# Tuning a helical minibinder against FlgN

FlgN is a chaperone for bacterial flagellar protein export. Our target comes from Oscillibacter and may represent just one domain of the protein.

The site is a long, mostly helical surface where hydrophobic patches lie among charged side chains. Our 90-residue minibinder meets it chiefly with its second helix. All structures and binding effects here are computed, and none has been tested experimentally.

Target: MNKSGFRDYLVFLRDLGATLDEITEVEQKKAEFVQTDDLDGLNECMKREQALSLTMRSCDQKRDAMLLSLGLQGVRLRELLNYAPAEYREETKKTVEQLCRQYALYRGAFEVARDTLECNLHQVEKILRAADPDAGAQTGYQEESPQLPPRLRTDFRA

Starting binder: DDDDDDEEIEEEIKELEKEIKELEKEIEELRKELEELKKKAKDDDDDDDDDDAILFSPNFIIYIRAQIIEYILATAEYLPQIFILFFEKN

A model of the two together, with the target as the first chain:
Amino acid sequence: MNKSGFRDYLVFLRDLGATLDEITEVEQKKAEFVQTDDLDGLNECMKREQALSLTMRSCDQKRDAMLLSLGLQGVRLRELLNYAPAEYREETKKTVEQLCRQYALYRGAFEVARDTLECNLHQVEKILRAADPDAGAQTGYQEESPQLPPRLRTDFRA
Amino acid sequence: DDDDDDEEIEEEIKELEKEIKELEKEIEELRKELEELKKKAKDDDDDDDDDDAILFSPNFIIYIRAQIIEYILATAEYLPQIFILFFEKN
């Protein structure tokens, strides 16, 4: 096994963890900006999330290439310690444990942000329905929404 | 490019990317329209317009906010699928 390449993979995993921490920060800011009605802040979260999503796509491809070059294609993160060279076992353990902690933090922040945004969206829908005189045709949610969230397609542009 | 076993996940990701790009485009157009309205109000002496015909309808701002929230919720379906590949694989 290429030991220098394995060390580079551990560096890659730590960089991935740093990216995950940035995504976690964005999740926390989403909740804050929605509750303070900060449209510019939400727009910044959207832009940061766009960039971070592209980074994560690139990281997934880079991971596959690095594992392939190590002869570890298909090895999962939690299995990585089983393949670590002896001089890297402790560093590998710490790196994997830290990355799993960072992921757990992300999941918590993500769930809070999602719940907050969904609650706010329901409030916004009530406001928009009240502003559009109740014609009855607007009371239902549309069921087909995978490509576009159609419930709020009413155009309120001046 | 490896198109073997991850076809279904990759297909879902591509559909979400398309939806997200369409929302991005719409939101950006709405944001530009909002910025133009803000600049027009600021250029004239009717900052103090007293009509409270504030430069844009409150409903327009609320609509833009709703579109951004829906974009963020669509992204909320996207990023976890990538992370499942990284961390869980089911």
């Amino acid at each position: 096994m290429n030991k220098s390449g394995f060390r580079d993979y551990l560096v890659f995993l730590r960089d991935l963890g740093a990216t995950l921490d940035e995504i976690t920060e964005v999740e926390q800011k989403k909740a804050e900006f929605v509750q303070t009605d900060d449209l510019d802040g939400l727009n910044e979260c959207m832009k940061r999330e766009q960039a971070l999503s592209l980074t994560m796509r690139s990281c997934d491809q880079k991971r596959d290439a690095m594992l392939l070059s190590l002869g570890l294609q298909g090895v999962r993160l939690r299995e990585l310690l089983n393949y670590a060279p002896a001089e890297y076992r402790e560093e590998t353990k710490k790196t994997v444990e830290q990355l799993c902690r960072q992921y757990a933090l992300y999941r918590g922040a993500f769930e809070v942000a999602r719940d907050t945004l969904e609650c706010n969206l329901h409030q916004v829908e009530k406001i928009l329905r009240a502003a559009d005189p109740d014609a009855g045709a607007q009371t239902g949610y549309q069921e087909e929404s995978p490509q576009l969230p159609p419930r709020l397609r009413t155009d309120f542009r001046a | 490019d490896d198109d073997d076993d991850d076809e279904e996940i990759e297909e879902e990701i591509k559909e979400l990317e398309k939806e997200i790009k369409e929302l991005e485009k719409e939101i950006e157009e709405l944001r530009k329209e909002l910025e133009e309205l803000k600049k027009k109000a600021k250029d004239d002496d009717d900052d103090d317009d007293d009509d409270d015909a504030i430069l844009f309808s409150p409903n327009f701002i609320i609509y833009i906010r709703a579109q951004i929230i829906e974009y963020i919720l669509a992204t909320a379906e996207y990023l976890p699928q990538i992370f499942i590949l990284f961390f869980e694989k089911n």

Each design mutates the parent, meaning the best binder so far. Mutations are always in the binder, and the residues they contact are FlgN's.

## Design 1: E19D+L30A+R31K+A66V

Binder E19 grazes target L148, L30 rests against R157, R31 contacts D40 and N43, and A66 brushes L121, V124 and L152. Would you expect these mutations to help engagement?

Result: No, they are predicted to hinder it. The model finds no reliable binding arrangement, so contacts cannot explain the loss.

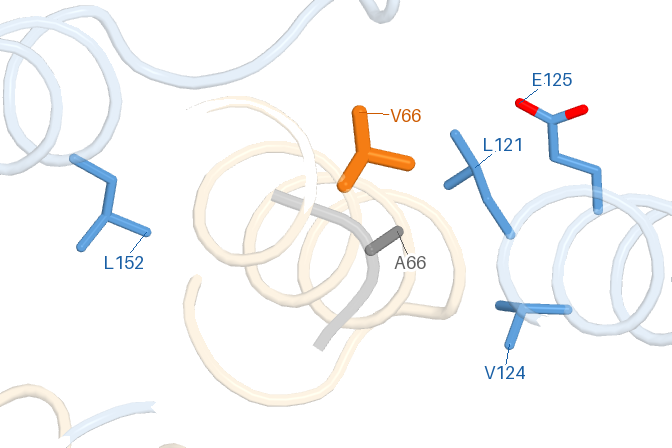
A66V near L121, V124 and L152, with the old side chain gray, the new one orange and target residues blue. Each close-up shows one of several predicted models, with close polar atoms joined by dashes; only those that persist from model to model count as bonds in the text.

## Design 2: Y63Q+E70K+P80L

Binder Y63 hydrogen-bonds to target L152's backbone, E70 lies against L121 near the like-charged E125, and P80 touches F110. Does the mutant bind more or less avidly?

Result: Far more avidly, the model predicts, and it becomes the parent. Q63 only grazes L128, but K70 forms a salt bridge with E125. L80 contacts R107 and F110 and makes a backbone hydrogen bond with Y106. Removing both a charge repulsion and a helix-straining proline plausibly helps, though their effects cannot be separated.

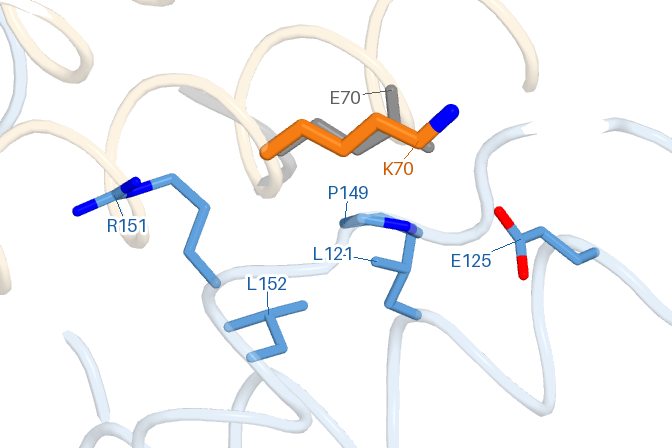
E70K beside target L121 and E125.

## Design 3: L16N+D51A+L79M+F86R

Binder L16 touches target R151, while D51 has no lasting partner. L79 sits against I23, S53 and M56, and F86 against L16 and R63. Is this set an improvement or a liability?

Result: A predicted liability. N16 loses contact, and M79 trades M56 for E49 and L52. R86 pairs with D60 and D64, but leaves target L16 and sits near the positive R63. Salt bridges may be poor compensation for that hydrophobic contact.

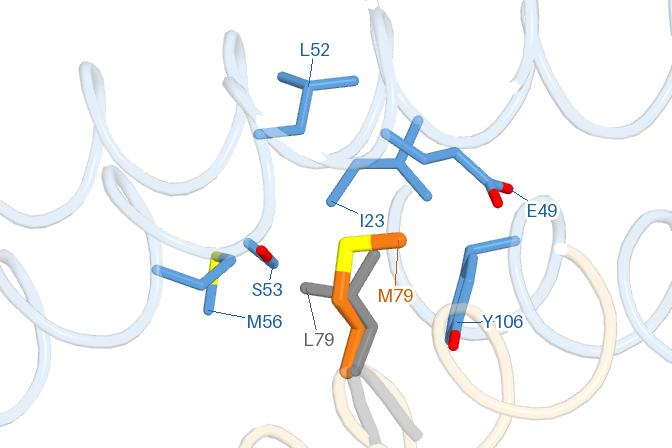
L79M among target I23, E49, L52, S53 and M56.

## Design 4: D2R+E19L+I62L+A76F

Binder D2 and E19 form salt bridges with target R76 and R151. I62 touches L128, and A76 touches F110. Do these mutations leave binding unchanged?

Result: Yes, essentially unchanged in the model. L62 adds V124 and I127, and F76 reaches residues including E27, R114 and L117. Both salt bridges vanish, however, so gains and losses may cancel.

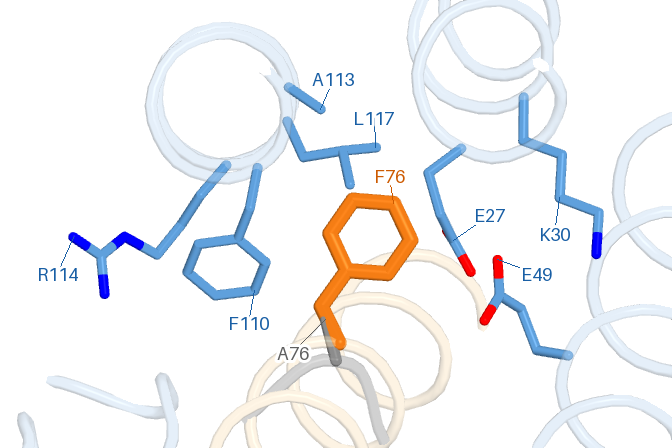
A76F near target E27, F110, R114 and L117.

## Design 5: E17Q+E19D+R65S+I69G

Binder E17 grazes target R57, and E19 pairs with R151. R65 bonds with D37 and N120 while lying against L39, and I69 covers L117 and L121. How does the mutant compare with the parent?

Result: It is predicted to bind worse. Q17 and D19 lose contact, while S65 and G69 barely reach FlgN. Shrinking these two side chains probably leaves the patch underfilled, and glycine may also loosen the helix.

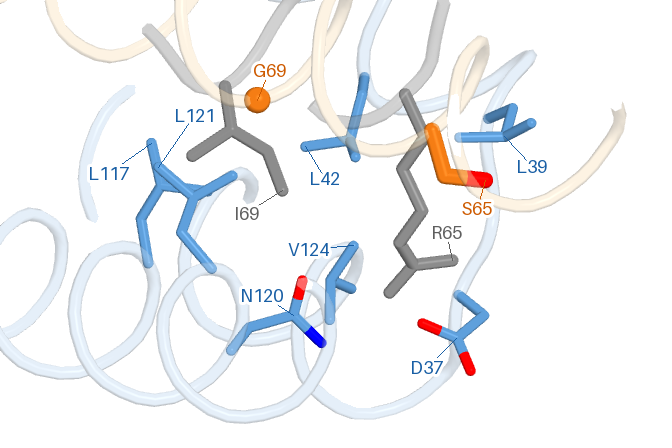
R65S+I69G facing target D37, L39, L117, N120 and L121.

## Design 6: D1S+E19R+K89L

Binder D1 has no stable contact, E19 pairs with target R151, and K89 brushes R76. Should these mutations help the binder engage?

Result: No, predicted engagement seems unaffected. S1 stays free and L89 still brushes R76. R19 loses the salt bridge, which therefore looks dispensable.

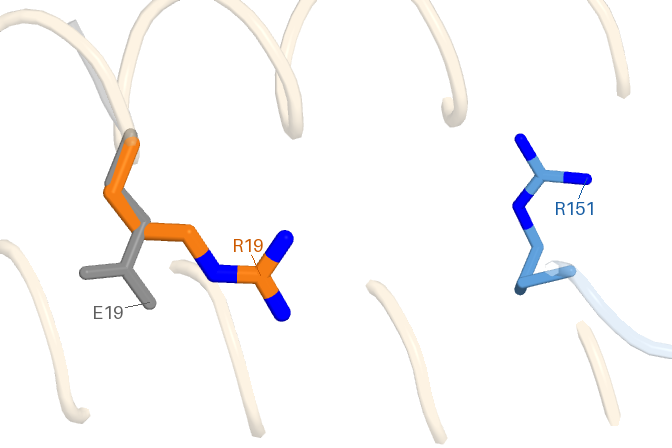
E19R near target R151.

## Design 7: E19R+I62L+I72A+T75S

Binder E19 pairs with target R151, and I62 touches L128. I72 sits among K30, L42, M46 and L117, with T75 against E49. Is binding now more or less avid?

Result: More avid, by prediction, and this becomes the parent. R19 loses contact, and L62 adds V124 and I127. A72 keeps M46 and L117 and gains a backbone hydrogen bond with K30, while S75 hydrogen-bonds to E49 and Q50. E19R and I62L both appeared in neutral designs, so the likelier explanation is that smaller residues at 72 and 75 let the helix seat better.

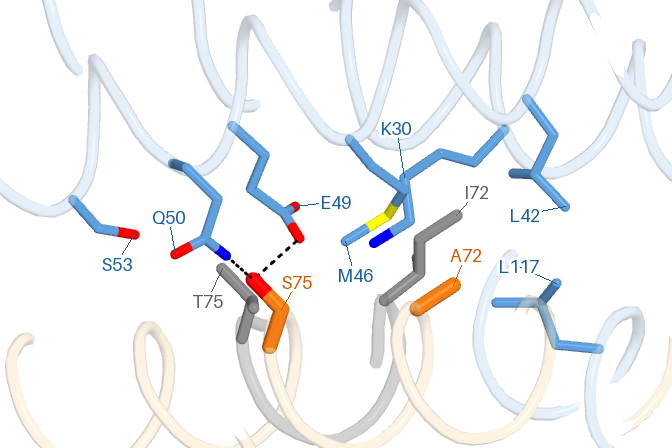
I72A+T75S among target K30, M46, E49, Q50 and L117.

## Design 8: K42A+N59V+L79M

Binder K42 has no regular partner, N59 touches target L128, and L79 contacts I23, E49, S53 and M56. Does this set improve binding, or is it a liability?

Result: Neither; it is modeled as neutral. V59 only skims L128, and M79 exchanges M56 for L52. Methionine, flexible and hydrophobic, seems a fair substitute for leucine here.

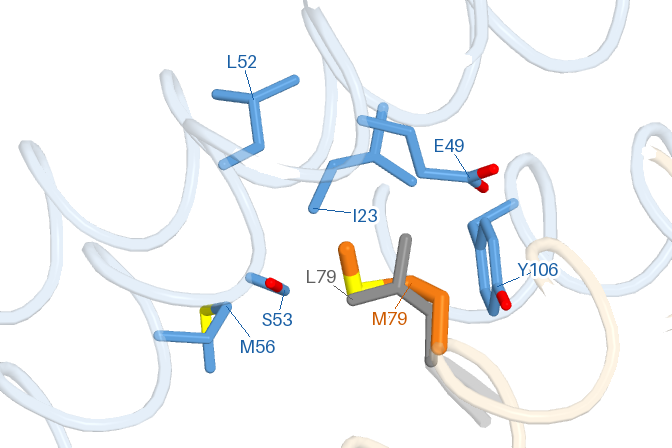
L79M beside target I23, L52, S53 and M56.

## Design 9: E17H+L79Y+F87Q

Binder E17 pairs with target R57, L79 occupies the I23 and M56 patch, and F87 nestles among L20, L77, L99 and Y103. Does binding stay the same?

Result: No, predicted binding falls sharply, and the binder docks differently. H17 loses contact, Y79 moves to Y106, R107 and F110, and Q87 just brushes Y103 and R107. A bulky ring at 79 and a polar group at 87 may both fit their hydrophobic sites poorly.

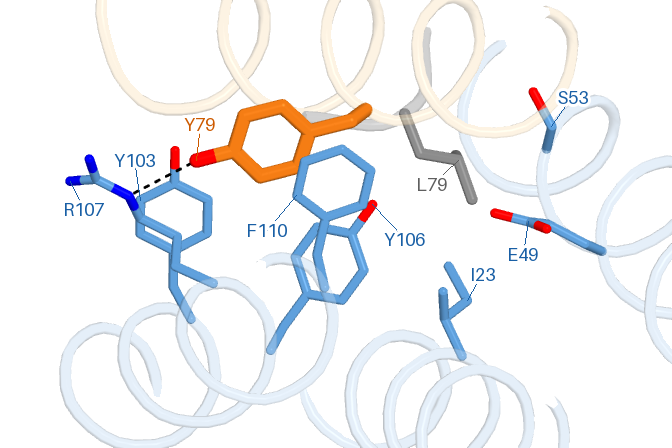
L79Y with target I23, S53, Y106, R107 and F110.

## Design 10: I54M+L79M+I82K

Binder I54 makes no lasting contact, L79 sits by target I23 and M56, and I82 leans on R57. How does this design measure up to the parent?

Result: Predicted binding is comparable. M79 again reaches L52, while K82 leaves R57 and binder E17 loses its salt bridge there. Holding R57 appears to be optional.

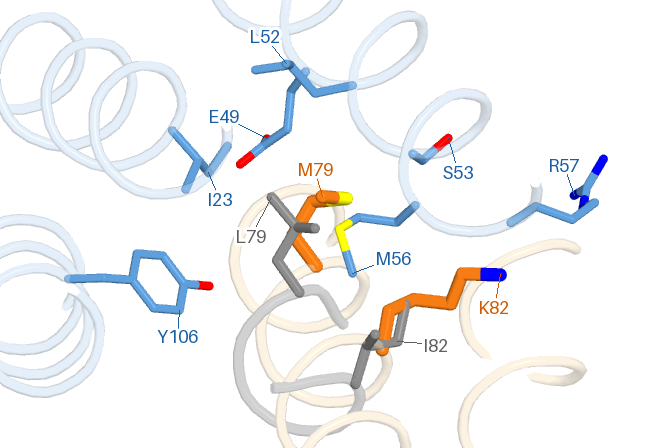
L79M+I82K near target I23, L52, M56 and R57.

## Design 11: E8T+R65K+A76G

Binder E8 has no fixed partner, R65 contacts target D37, L39, N120 and V124, and A76 touches F110. Would you expect these mutations to help?

Result: No, modeled engagement hardly changes. G76 exchanges F110 for a backbone hydrogen bond with E49. K65 loses N120 but keeps the other contacts, including the D37 salt bridge, so a long, positive side chain may suffice.

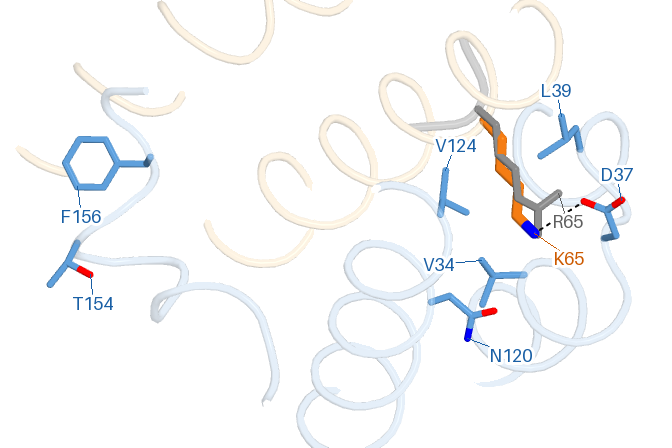
R65K among target D37, L39, N120 and V124.

## Design 12: F56R+F60L+I61K+R65K

Binder F56, F60 and I61 lack persistent contacts, while R65 bonds with target D37 and N120. Does avidity rise or fall?

Result: Apparently neither; predicted binding holds level. K65 again keeps D37, and the other three stay off the interface, which probably explains their tolerance.

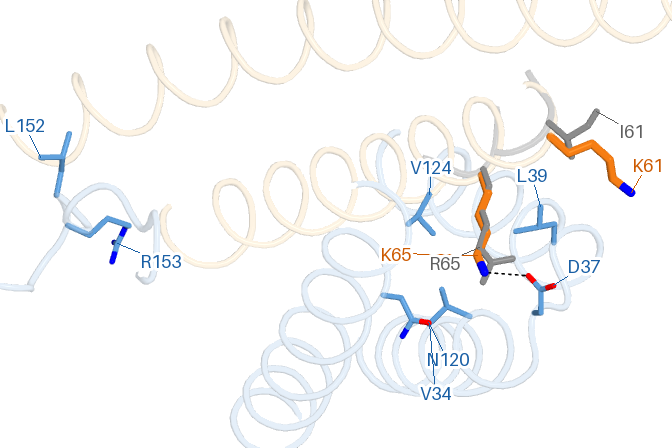
R65K+I61K with target D37, L39, N120 and V124.

## Design 13: I20L+A72W+L79H

Binder I20 grazes target Q50, A72 fits against K30, M46 and L117, and L79 contacts I23, E49, S53 and M56. Are these mutations a gain or a liability?

Result: A liability, the model suggests, and the binder shifts. L20 loses contact, and W72 lies against L39, L42, N43 and M46. H79 hydrogen-bonds to S53 but leaves I23 and M56. Tryptophan may be too large to seat, and histidine too polar.

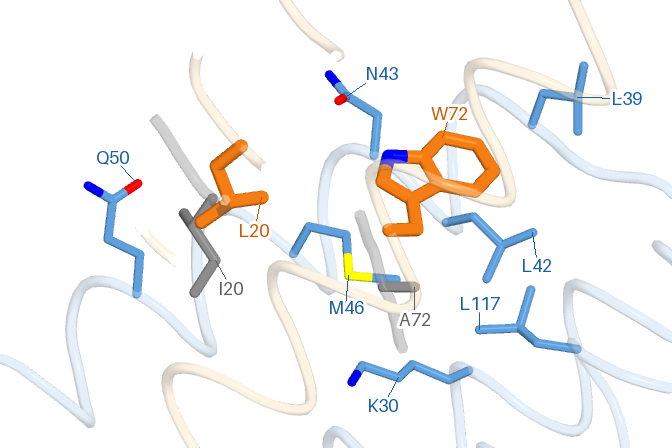
A72W+I20L near target K30, L42, M46 and Q50.

## Design 14: R65Q+L79R+F86H

Binder R65 bonds with target D37 and N120, L79 reaches I23 and M56, and F86 contacts F12, L16, D60 and R63. Is binding left unchanged?

Result: No, it is predicted to drop steeply, with the binder displaced. Q65 keeps only L39, and H86 merely skims R57 and D60. R79 bonds with E49, Q50 and S53, but these polar gains apparently cannot replace the lost hydrophobic contacts and D37 salt bridge.

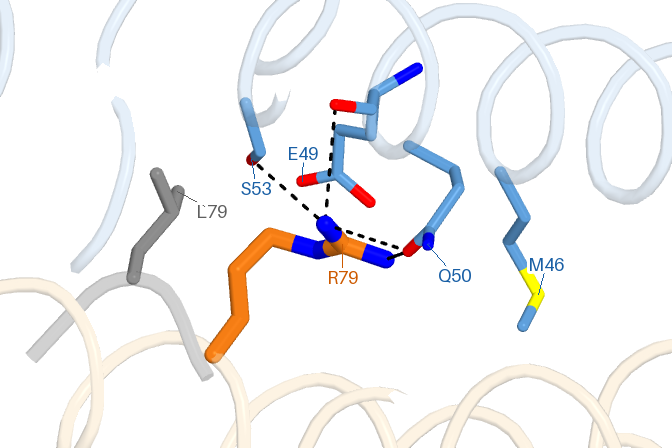
L79R near target E49, Q50 and S53, with the old binder overlaid on the new pose.

## Design 15: L34I+S57Y+L73Q+F87M

Binder L34 and S57 have no consistent partners. L73 touches target R114, L117 and E118, and F87 fills the pocket of L20, L77, L99 and Y103. How does the mutant compare?

Result: It is expected to bind about as well as the parent. Q73 keeps only L117. M87 loses L20 but retains the rest of its pocket, suggesting that an aromatic ring is not essential there.

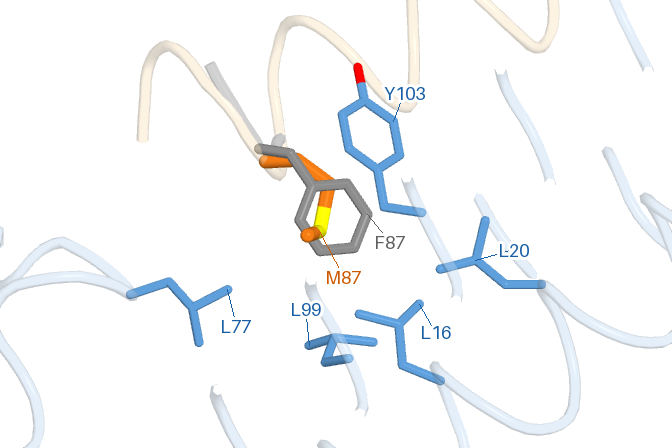
F87M among target L20, L77, L99 and Y103.

## Design 16: A66T+I69V+A76V+F87L

Binder A66 brushes target L121 and V124, and I69 contacts V34, L117, N120 and L121. A76 touches F110, and F87 reaches L20, L77, L99 and Y103. Should this combination help engagement?

Result: No, it should hinder it, according to the model. T66 settles against L121 and V76 adds K30, but V69 loses V34 and N120, and L87 keeps only Y103. Shorter reach at 69 and 87 is the likely cost.

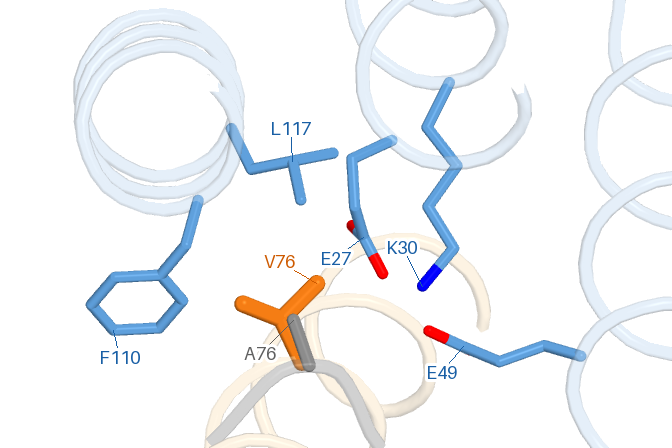
A76V near target K30 and F110.

## Design 17: L34M+K70V+N90R

Binder L34 has no lasting contact, K70 touches target L121 and pairs with E125, and N90 rests against R76. Does this design bind more or less avidly?

Result: Neither, it seems; predicted binding is similar. V70 keeps L121 without the salt bridge, while R90 pairs with D60. That new pairing may compensate, or position 70 may simply need to avoid negative charge.

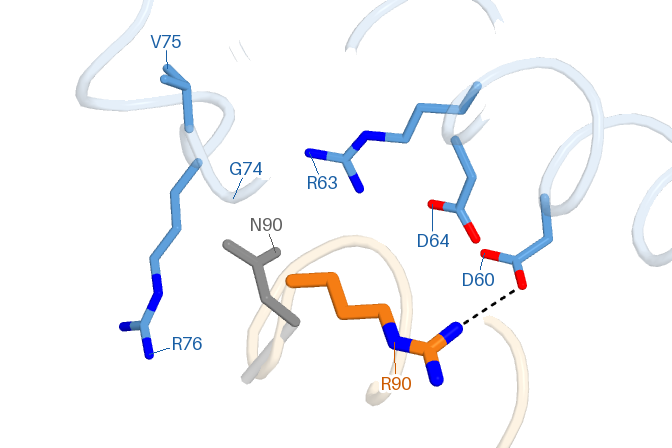
N90R near target D60, R63 and R76.

## What FlgN wants from a binder

The best overall is Design 7, carrying E19R+I62L+Y63Q+E70K+I72A+T75S+P80L. It is predicted to bind far better than the start, with a confidently modeled interface.

Final binder: DDDDDDEEIEEEIKELEKRIKELEKEIEELRKELEELKKKAKDDDDDDDDDDAILFSPNFILQIRAQIIKYALASAEYLLQIFILFFEKN

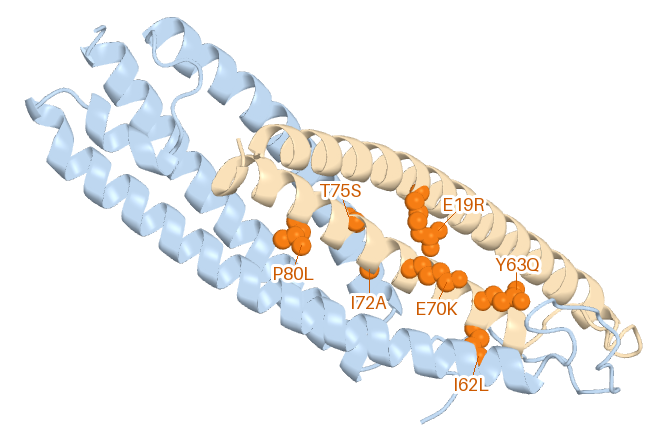
The final complex, with FlgN pale blue, the binder pale orange and side chains changed from the start as orange spheres.

Every design combines mutations, so preferences at single positions are inferences. The predictions favor hydrophobic anchors along the binder's second helix: isoleucine at 69 against target L117 and L121, leucine or methionine at 79 against I23, phenylalanine at 86 against L16, and phenylalanine or methionine at 87 against L77, L99 and Y103. Binder F83, never mutated, sits among these anchors against target L20, M56 and Y106.

They also favor arginine or lysine at 65 for target D37, small residues at 72 and 75, and leucine over proline at 80. Position 70, beside target E125, accepts lysine or valine.

The models argue against an acid at 70, tryptophan at 72, shortened side chains at 65 and 69, and polar replacements at 79, 86 and 87. Peripheral salt bridges appear expendable, and new ones do not seem to make up for a lost hydrophobic anchor.